The target is a terminase from Pseudomonadota.

Target sequence: MRTMNYADWMKEGIRRFGPDQMDWRFVCPSCGHIANLQDWKDAGASSRQAAFSCVGRYLNDPVVSKNTFKNTGGPCDYAGGGLIGLNPVEIVMEGERNTRVFEFADA

Starting nanobody, numbered sequentially along the chain: QVQLVESGGALVQPGGSLRLSCAASGFTISHYDMRWYRQAPGKEREWVAGMLVFIDLTSYEDSVKGRFTISRDDARNTVYLQMNSLKPEDTAVYYCNVDSDDDYWGQGTQVTVSS

Computed backbone of the complex, before any changes:
């Protein structure tokens, strides 16, 4: 979809939301839910899960599955590593595996 | 106000070990990418190690991989660089850096590896 090196991705995040990464907001490609990194942390997700799978996966609320792939505003149980990979941004980092993540929300 | 203070630099023999500290104030280190750089006399400042938040990754310049370890203590708001198997080529002033919209650097701490 769209490919960015890590340095450019970091500059864009800082430009939109400032340098505190906990404020960075992302859009789930499945349900449209917007969450920041603090929301994933509060839900008990790891850093690797943030902006990779919807925050709804880590909430203890079975109703989230009704929102998956429905563009409802969520949250949902979309998984970035599943058979249906929707994550639109690929981050390239020299010497590391590329990671596909959610798009930044509007500032 | 953002402030970074490096410490722990010393004169050490080849093969020795040293732990550098970077005490941070004015921001929460676990929210920002933190990096170590070094500068040897007559050379440009070079990146050594990084602790990346979003990716949850530590990364290292090739010449220090397996010898240096970056870590942090969130309660003390401090980043560390554990340096093992030190070589004369590691002689430099070591700086920590926080990745933000302004470049913030400490004054650095001198590491000298010599017989």
């Amino acid at each position: 979809m769209r490919t960015m090196n890590y340095a450019d991705w970091m500059k864009e995040g800082i430009r939109r939301f400032g340098p505190d990464q906990m404020d960075w907001r992302f859009v789930c490609p499945s349900c449209g839910h917007i969450a920041n990194l603090q929301d994933w942390k509060d839900a008990g997700a790891s850093s690797r899960q943030a902006a990779f799978s919807c925050v709804g996966r880590y909430l203890n609320d079975p109703v989230v599955s009704k929102n998956t792939f429905k563009n409802t505003g969520g949250p949902c149980d979309y998984a970035g590593g599943g058979l249906i990979g929707l994550n639109p941004v690929e981050i390239v980092m020299e010497g590391e595996r590329n990671t596909r993540v959610f798009e930044f929300a509007d500032a | 106000q953002v402030q970074l203070v490096e410490s722990g630099g010393a004169l050490v023999q080849p093969g020795g070990s040293l732990r550098l500290s970077c005490a941070a104030s004015g921001f929460t280190i676990s929210h920002y990418d933190m990096r170590w750089y070094r500068q040897a006399p007559g050379k440009e400042r070079e990146w050594v190690a990084g602790m990346l938040v979003f990716i949850d990754l530590t990364s290292y310049e090739d010449s220090v991989k397996g010898r240096f370890t970056i870590s942090r203590d969130d309660a003390r708001n401090t980043v560390y660089l554990q340096m093992n198997s030190l070589k004369p080529e590691d002689t430099a002033v070591y700086y920590c850096n926080v990745d933000s919209d302004d470049d913030y650097w400490g004054q650095g701490t001198q590491v000298t590896v010599s017989s």

All structures and outcomes here are computed predictions, not laboratory measurements.

The first candidate, V53H+L57Y, is predicted to be very damaging. In the starting nanobody's CDR2, V53 rests against target Q21, while L57 lies against target M93 and E96. With larger rings at both positions, the binder can no longer be placed reliably. Crowding is a plausible cause, though either mutation could be responsible. The starting design remains the running best.

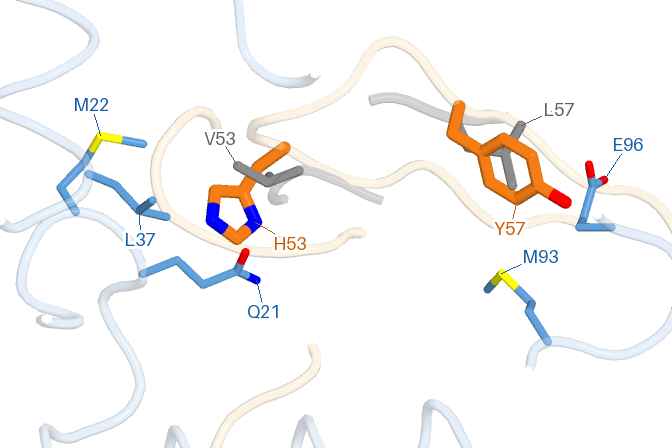
V53H+L57Y overlaid on the earlier pose near target Q21, M22, L37, M93 and E96, with old side chains gray, new ones orange and target residues blue. In every panel, a dashed line is a polar contact in that particular model; a bond that most other predictions lack is treated as absent in the text.

F54T, also in CDR2, is predicted to strengthen binding greatly. The phenylalanine contacts target W9, F26, L37, A51 and V101, and makes a backbone hydrogen bond to target Q21. Threonine reaches less of this hydrophobic patch, but it still touches W9 and F26, keeps the backbone bond and adds a side-chain hydrogen bond to Q21. Elsewhere, binder D33, I55 and S59 gain contact with target M10, W9 and E96, respectively. The smaller residue may let the surrounding binder surface settle closer. F54T is carried forward.

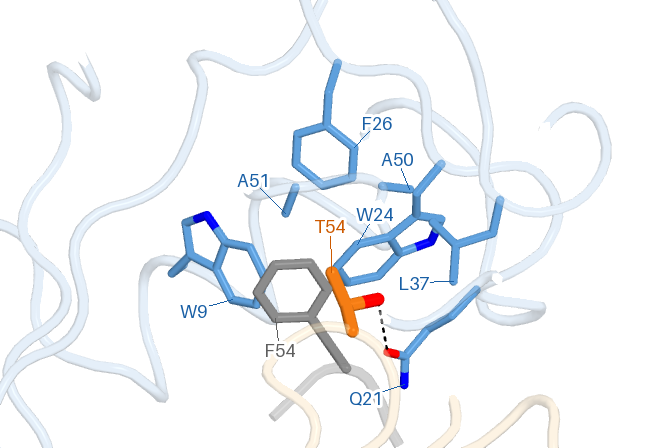
F54T among target W9, Q21, W24, F26, L37, A50 and A51.

With D33S+D101W, computed binding goes down sharply. In the running best, CDR1 residue D33 hydrogen-bonds to target Y6 and Q21 and touches M10, while CDR3 residue D101 sits against target P19. The candidate has no dependable pose. Serine may be too short to reach the aspartate's partners, or tryptophan too large for the space beside P19, and neither mutation is kept.

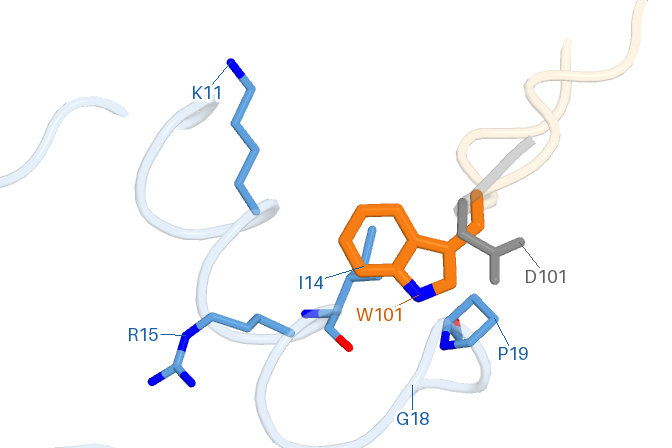
D101W overlaid on the earlier pose, with target K11, I14, R15, G18 and P19.

V53A+T58S is predicted to weaken binding severely. Both mutations trim CDR2 side chains: V53 leans on target Q21, whereas T58 only grazes target E96. The resulting complex is too uncertain for its contacts to be read. Loss of the valine's packing seems the likelier cause, but the paired change cannot establish that.

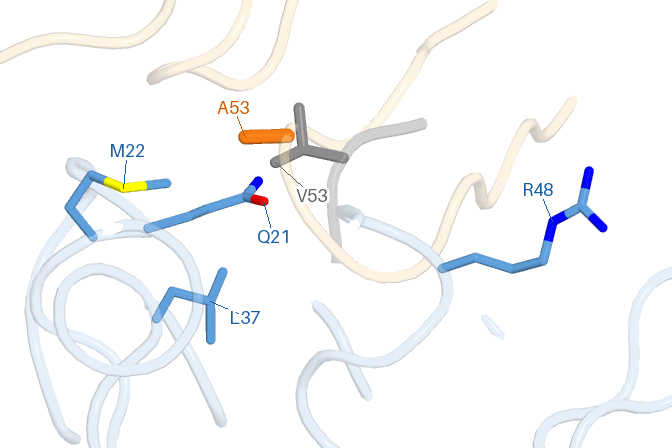
V53A beside target Q21, M22, L37 and R48.

The single CDR1 mutation Y32T is predicted to be highly damaging. The tyrosine lies against P19 and D20 in a target loop, and with threonine in its place no convincing binding arrangement emerges. Aromatic rings often stack well on proline, and a short, branched side chain probably cannot cover the same surface.

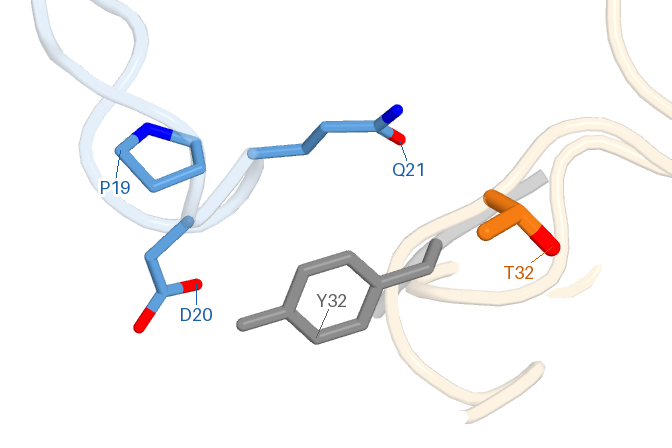
Y32T next to target P19, D20 and Q21.

Computed binding drops steeply for S30A+L57Y. Binder position 30, in CDR1, has no consistent contact with the target as either serine or alanine. In CDR2, L57 touches target M93 and E96, but the tyrosine retains only M93. The binder also shifts, and its S59 loses contact with E96. This suggests that the larger ring disturbs the fit along that target loop, although an indirect effect of S30A is not excluded.

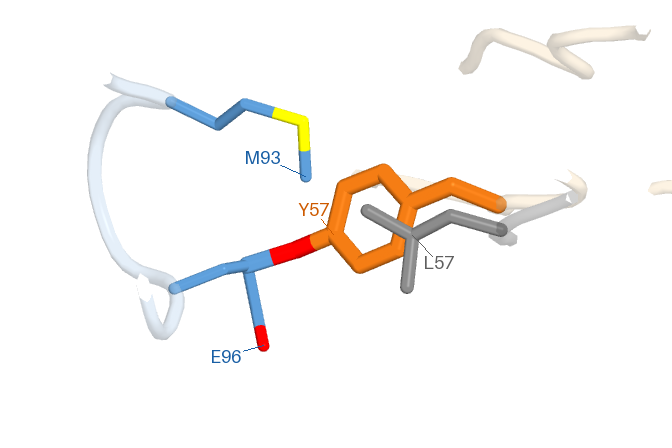
L57Y with target M93 and E96.

D33H+D56E is predicted to weaken binding by a wide margin. Histidine replaces the binder carboxylate that hydrogen-bonds to target Y6 and Q21, and glutamate lengthens the CDR2 residue resting on target R48. No reliable pose results. A ring may fit poorly at position 33, and keeping the charge at 56 does not guarantee keeping the fit, but the two effects cannot be separated.

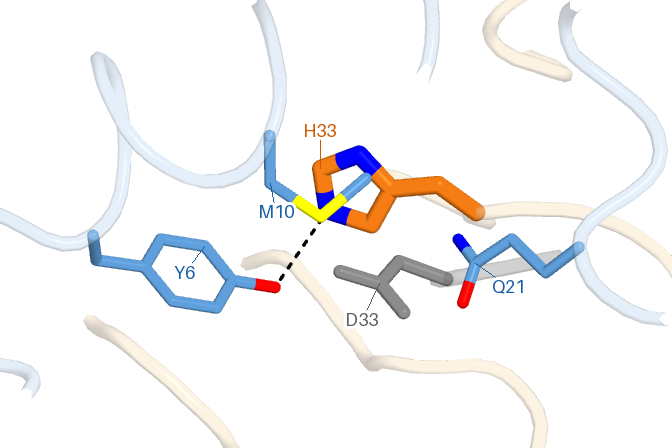
D33H near target Y6, M10 and Q21.

At the same positions, D33L+D56G is predicted to be severely damaging. A leucine side chain cannot make the hydrogen bonds that binder D33 forms with target Y6 and Q21. Glycine removes the side chain that meets target R48 and may loosen CDR2. The binder's placement is again uncertain, so these explanations rest on chemistry alone.

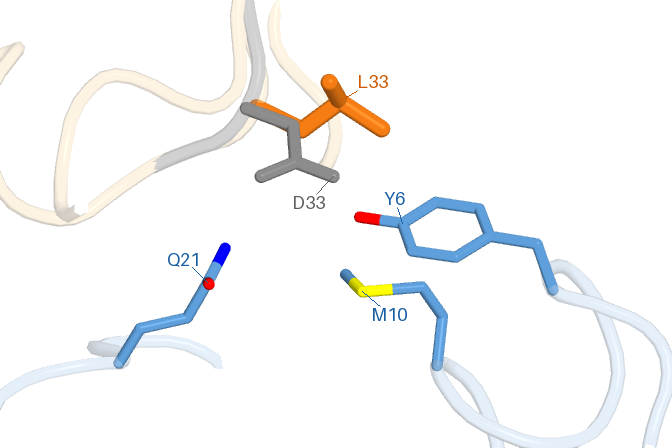
D33L overlaid on the earlier pose, with target Y6, M10 and Q21.

Y32A sends computed binding far down. Cutting the binder's tyrosine back to a methyl group removes the ring that covers target P19 and D20, and leaves no well-defined complex. Together with Y32T, this isolated change suggests that the interface depends on the tyrosine in a way that small side chains cannot replace.

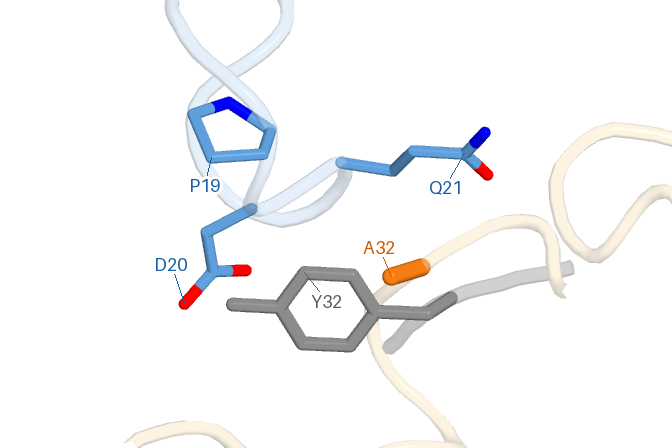
Y32A beside target P19, D20 and Q21.

D56S+D99L is predicted to be advantageous. Binder D56 contacts only target R48 in the running best, whereas serine touches both S47 and R48 in that helical segment and hydrogen-bonds to S47. In CDR3, D99 hardly reaches target M10, but leucine packs against it, a natural pairing of hydrophobic side chains. Binder S59 also gains a hydrogen bond to target E96. Either mutation could account for the gain, and both join F54T in the running best.

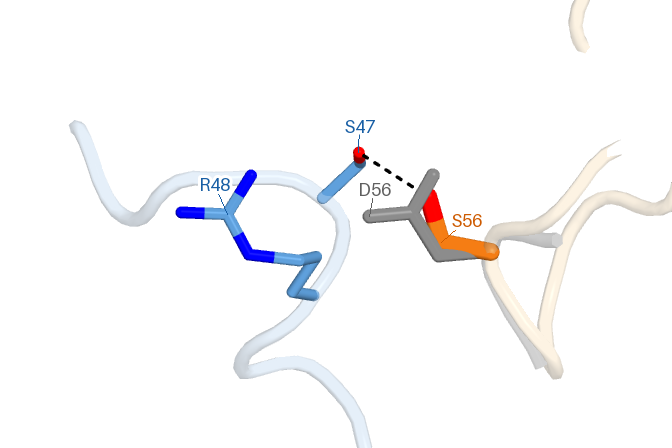
D56S with target S47 and R48.

For D33N+D101R, the prediction is much weaker binding. Binder N33 preserves the hydrogen bonds to target Y6 and Q21, and R101 rests on target P19, where the aspartate only skimmed I14 and P19. The losses lie elsewhere: binder I55 leaves target W9, binder L99 leaves target M10, and binder S59 no longer hydrogen-bonds to target E96. Mutations that look acceptable locally can apparently unsettle other parts of the interface.

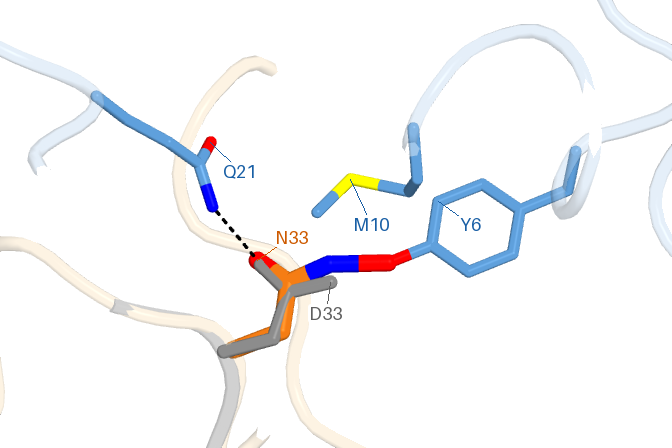
D33N among target Y6, M10 and Q21.

T54S is predicted to be strongly damaging, though it removes only a methyl group. Serine keeps the backbone and side-chain hydrogen bonds to target Q21, but loses the threonine's packing against target W9, F26 and L37. Binder L57 also loses touch with target M93. The hydroxyl alone therefore seems insufficient, and the threonine's methyl probably seats this residue on the hydrophobic patch.

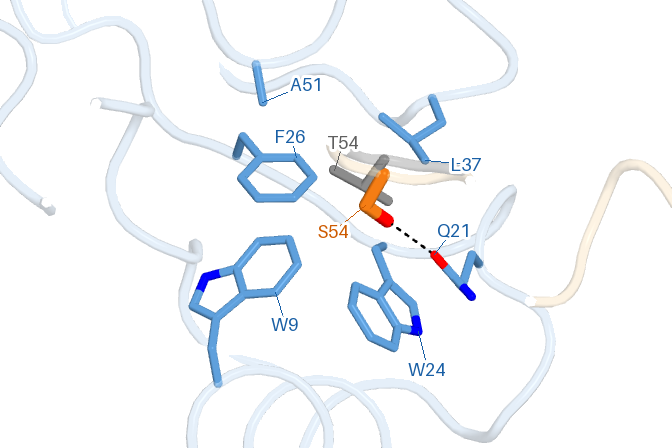
T54S surrounded by target W9, Q21, W24, F26, L37 and A51.

Computed binding falls a long way with V53H+S100L. Beforehand, binder V53 sits against target Q21, and S100 in CDR3 only brushes target I14 and P19. Afterwards the binder has no settled position. Both candidates containing V53H behave this way, which casts suspicion on the histidine, although it is accompanied by another mutation each time.

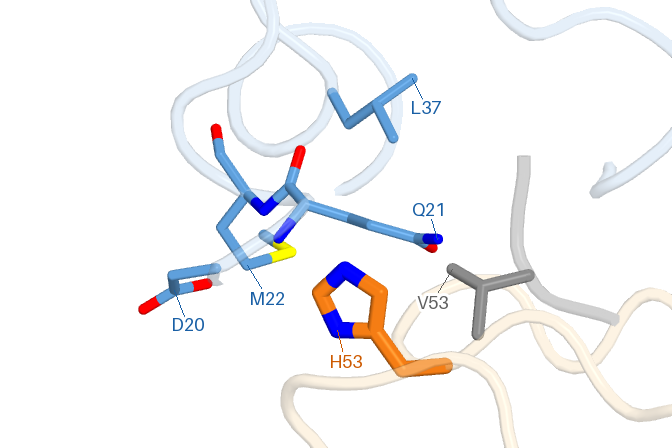
V53H near target D20, Q21, M22 and L37.

L52M+D101T is predicted to strengthen binding. In CDR2, L52 touches only target Y6 in the running best, while the longer, more flexible methionine reaches both Y6 and M93. Binder I55 and L57 give up their own contacts with M93, so the packing there is redistributed. Binder T101, like the aspartate, makes only glancing contact with target I14 and P19. The methionine's reach is the visible change, but removing a charge from CDR3 could also matter. Both mutations are carried forward.

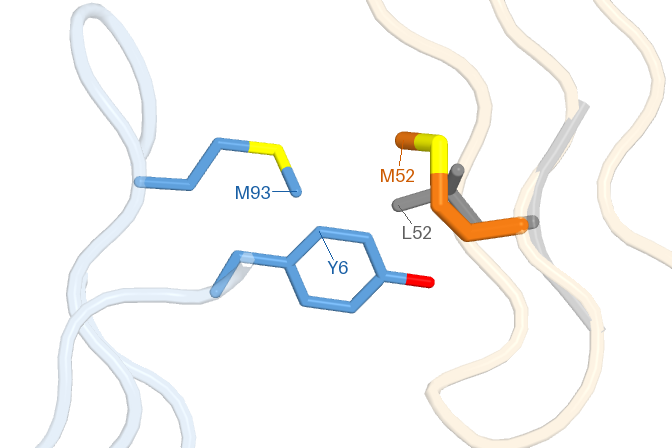
L52M with target Y6 and M93.

V53P+S59D is predicted to weaken binding greatly. Proline still contacts target Q21. Binder D59 exchanges the serine's hydrogen bond and packing with target E96 for contact with M93 and a hydrogen bond to the E94 backbone. Binder D33 loses its bond to Q21, binder M52 loses M93, and binder I55 trades target Y6 for target V101. Proline may distort CDR2, and the aspartate may be repelled by E96, either of which could drive the rearrangement.

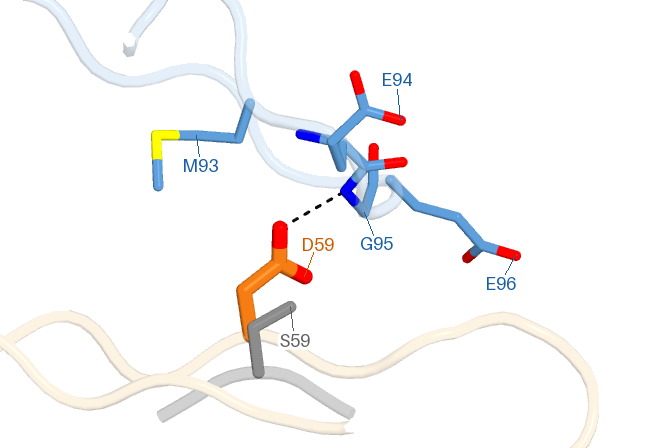
S59D alongside target M93, E94, G95 and E96.

T54F+S56D, which restores two starting residues, brings computed binding down sharply. Phenylalanine again extends to target A51 and V101, but gives up the side-chain hydrogen bond to target Q21. Aspartate touches target S47 without the serine's bond to it, and makes a backbone hydrogen bond to R48 instead. Binder I55 moves from target W9 to M93, and binder S59 loses its hold on target E96. In agreement with F54T, broader hydrophobic contact at position 54 appears to come at a cost to its neighbours.

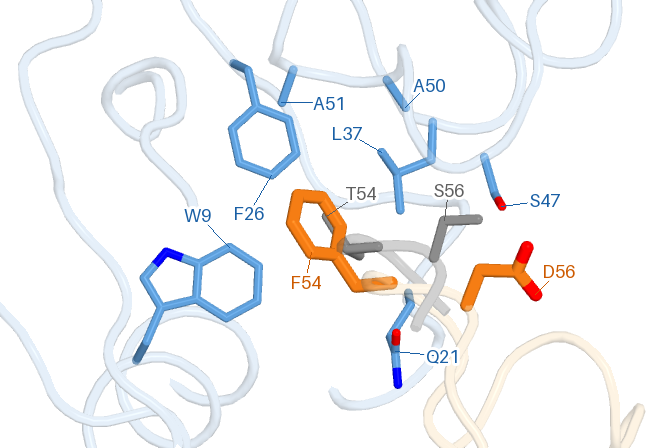
T54F+S56D with target W9, Q21, F26, L37, S47, A50 and A51.

M52L+S56G is predicted to be damaging, though less so than the preceding candidate. Leucine keeps target Y6 but loses M93, which binder I55 picks up. Glycine makes a backbone hydrogen bond to target R48, but lacks the serine's bond to S47 and its packing on S47 and R48. Binder L57 also parts from target E96. The result is consistent with useful roles for binder M52 and S56, without showing which matters more.

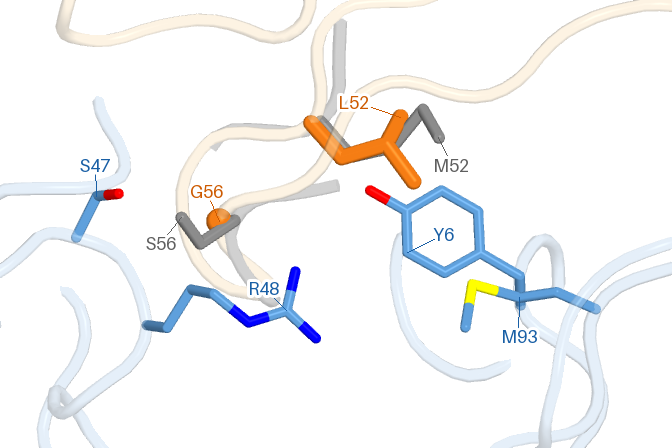
M52L+S56G near target Y6, S47, R48 and M93.

With Y32W+V53I, computed binding goes down steeply. Both mutations keep the side chain's general character while enlarging it, at the places where binder Y32 meets target P19 and D20 and binder V53 meets target Q21. No trustworthy pose remains, so contacts cannot explain the loss, but at least one of these sites may have little room to spare.

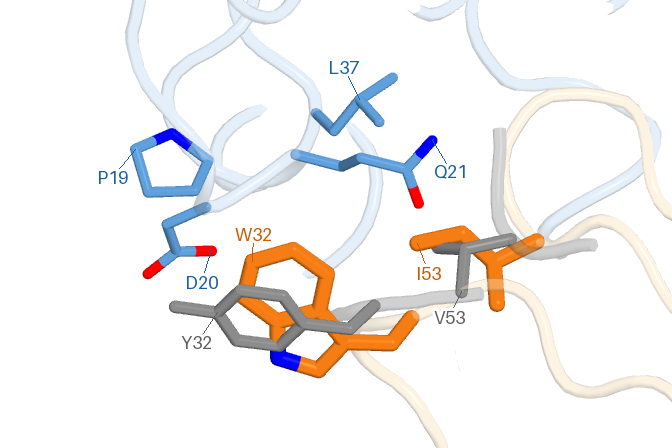
Y32W+V53I beside target P19, D20, Q21 and L37.

The best design overall carries L52M+F54T+D56S+D99L+D101T. It is predicted to bind far more strongly than the starting nanobody, and its interface is modelled with confidence.

Final sequence: QVQLVESGGALVQPGGSLRLSCAASGFTISHYDMRWYRQAPGKEREWVAGMMVTISLTSYEDSVKGRFTISRDDARNTVYLQMNSLKPEDTAVYYCNVLSTDDYWGQGTQVTVSS

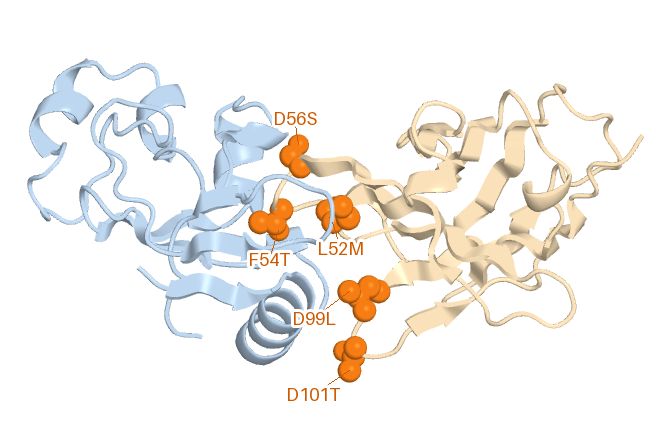
The final complex, with the target pale blue, the binder pale orange and the side chains changed by L52M+F54T+D56S+D99L+D101T as orange spheres.

The predictions favor a binder that gathers CDR1 and CDR2 around target Q21. The clearest preferences, supported by single mutations, are at binder positions 54 and 32. Threonine at 54 combines a hydroxyl for Q21 with compact packing on target W9, F26 and L37, while tyrosine at 32 covers target P19 and D20. The best design also keeps an aspartate at 33 to hydrogen-bond to Y6 and Q21, and a small, branched valine at 53 against Q21. Every candidate that changes either fares much worse, though always with a second mutation present. Binder H31, never varied, hydrogen-bonds to target D20 and pairs backbone to backbone with Q21.

Around this core, the favored design uses hydrophobic side chains at binder M52, I55 and L99 to cover target Y6, W9, M10 and M93. Small hydroxyl residues, binder S56 and S59, hydrogen-bond to target S47 and E96, and binder L57 also rests on E96. These preferences are less certain, since they come from paired mutations or, for I55, from contacts alone. The predictions argue against phenylalanine or serine at 54 and small residues at 32, and more tentatively against added bulk at 53 or 57 and acidic residues at 56 or 59.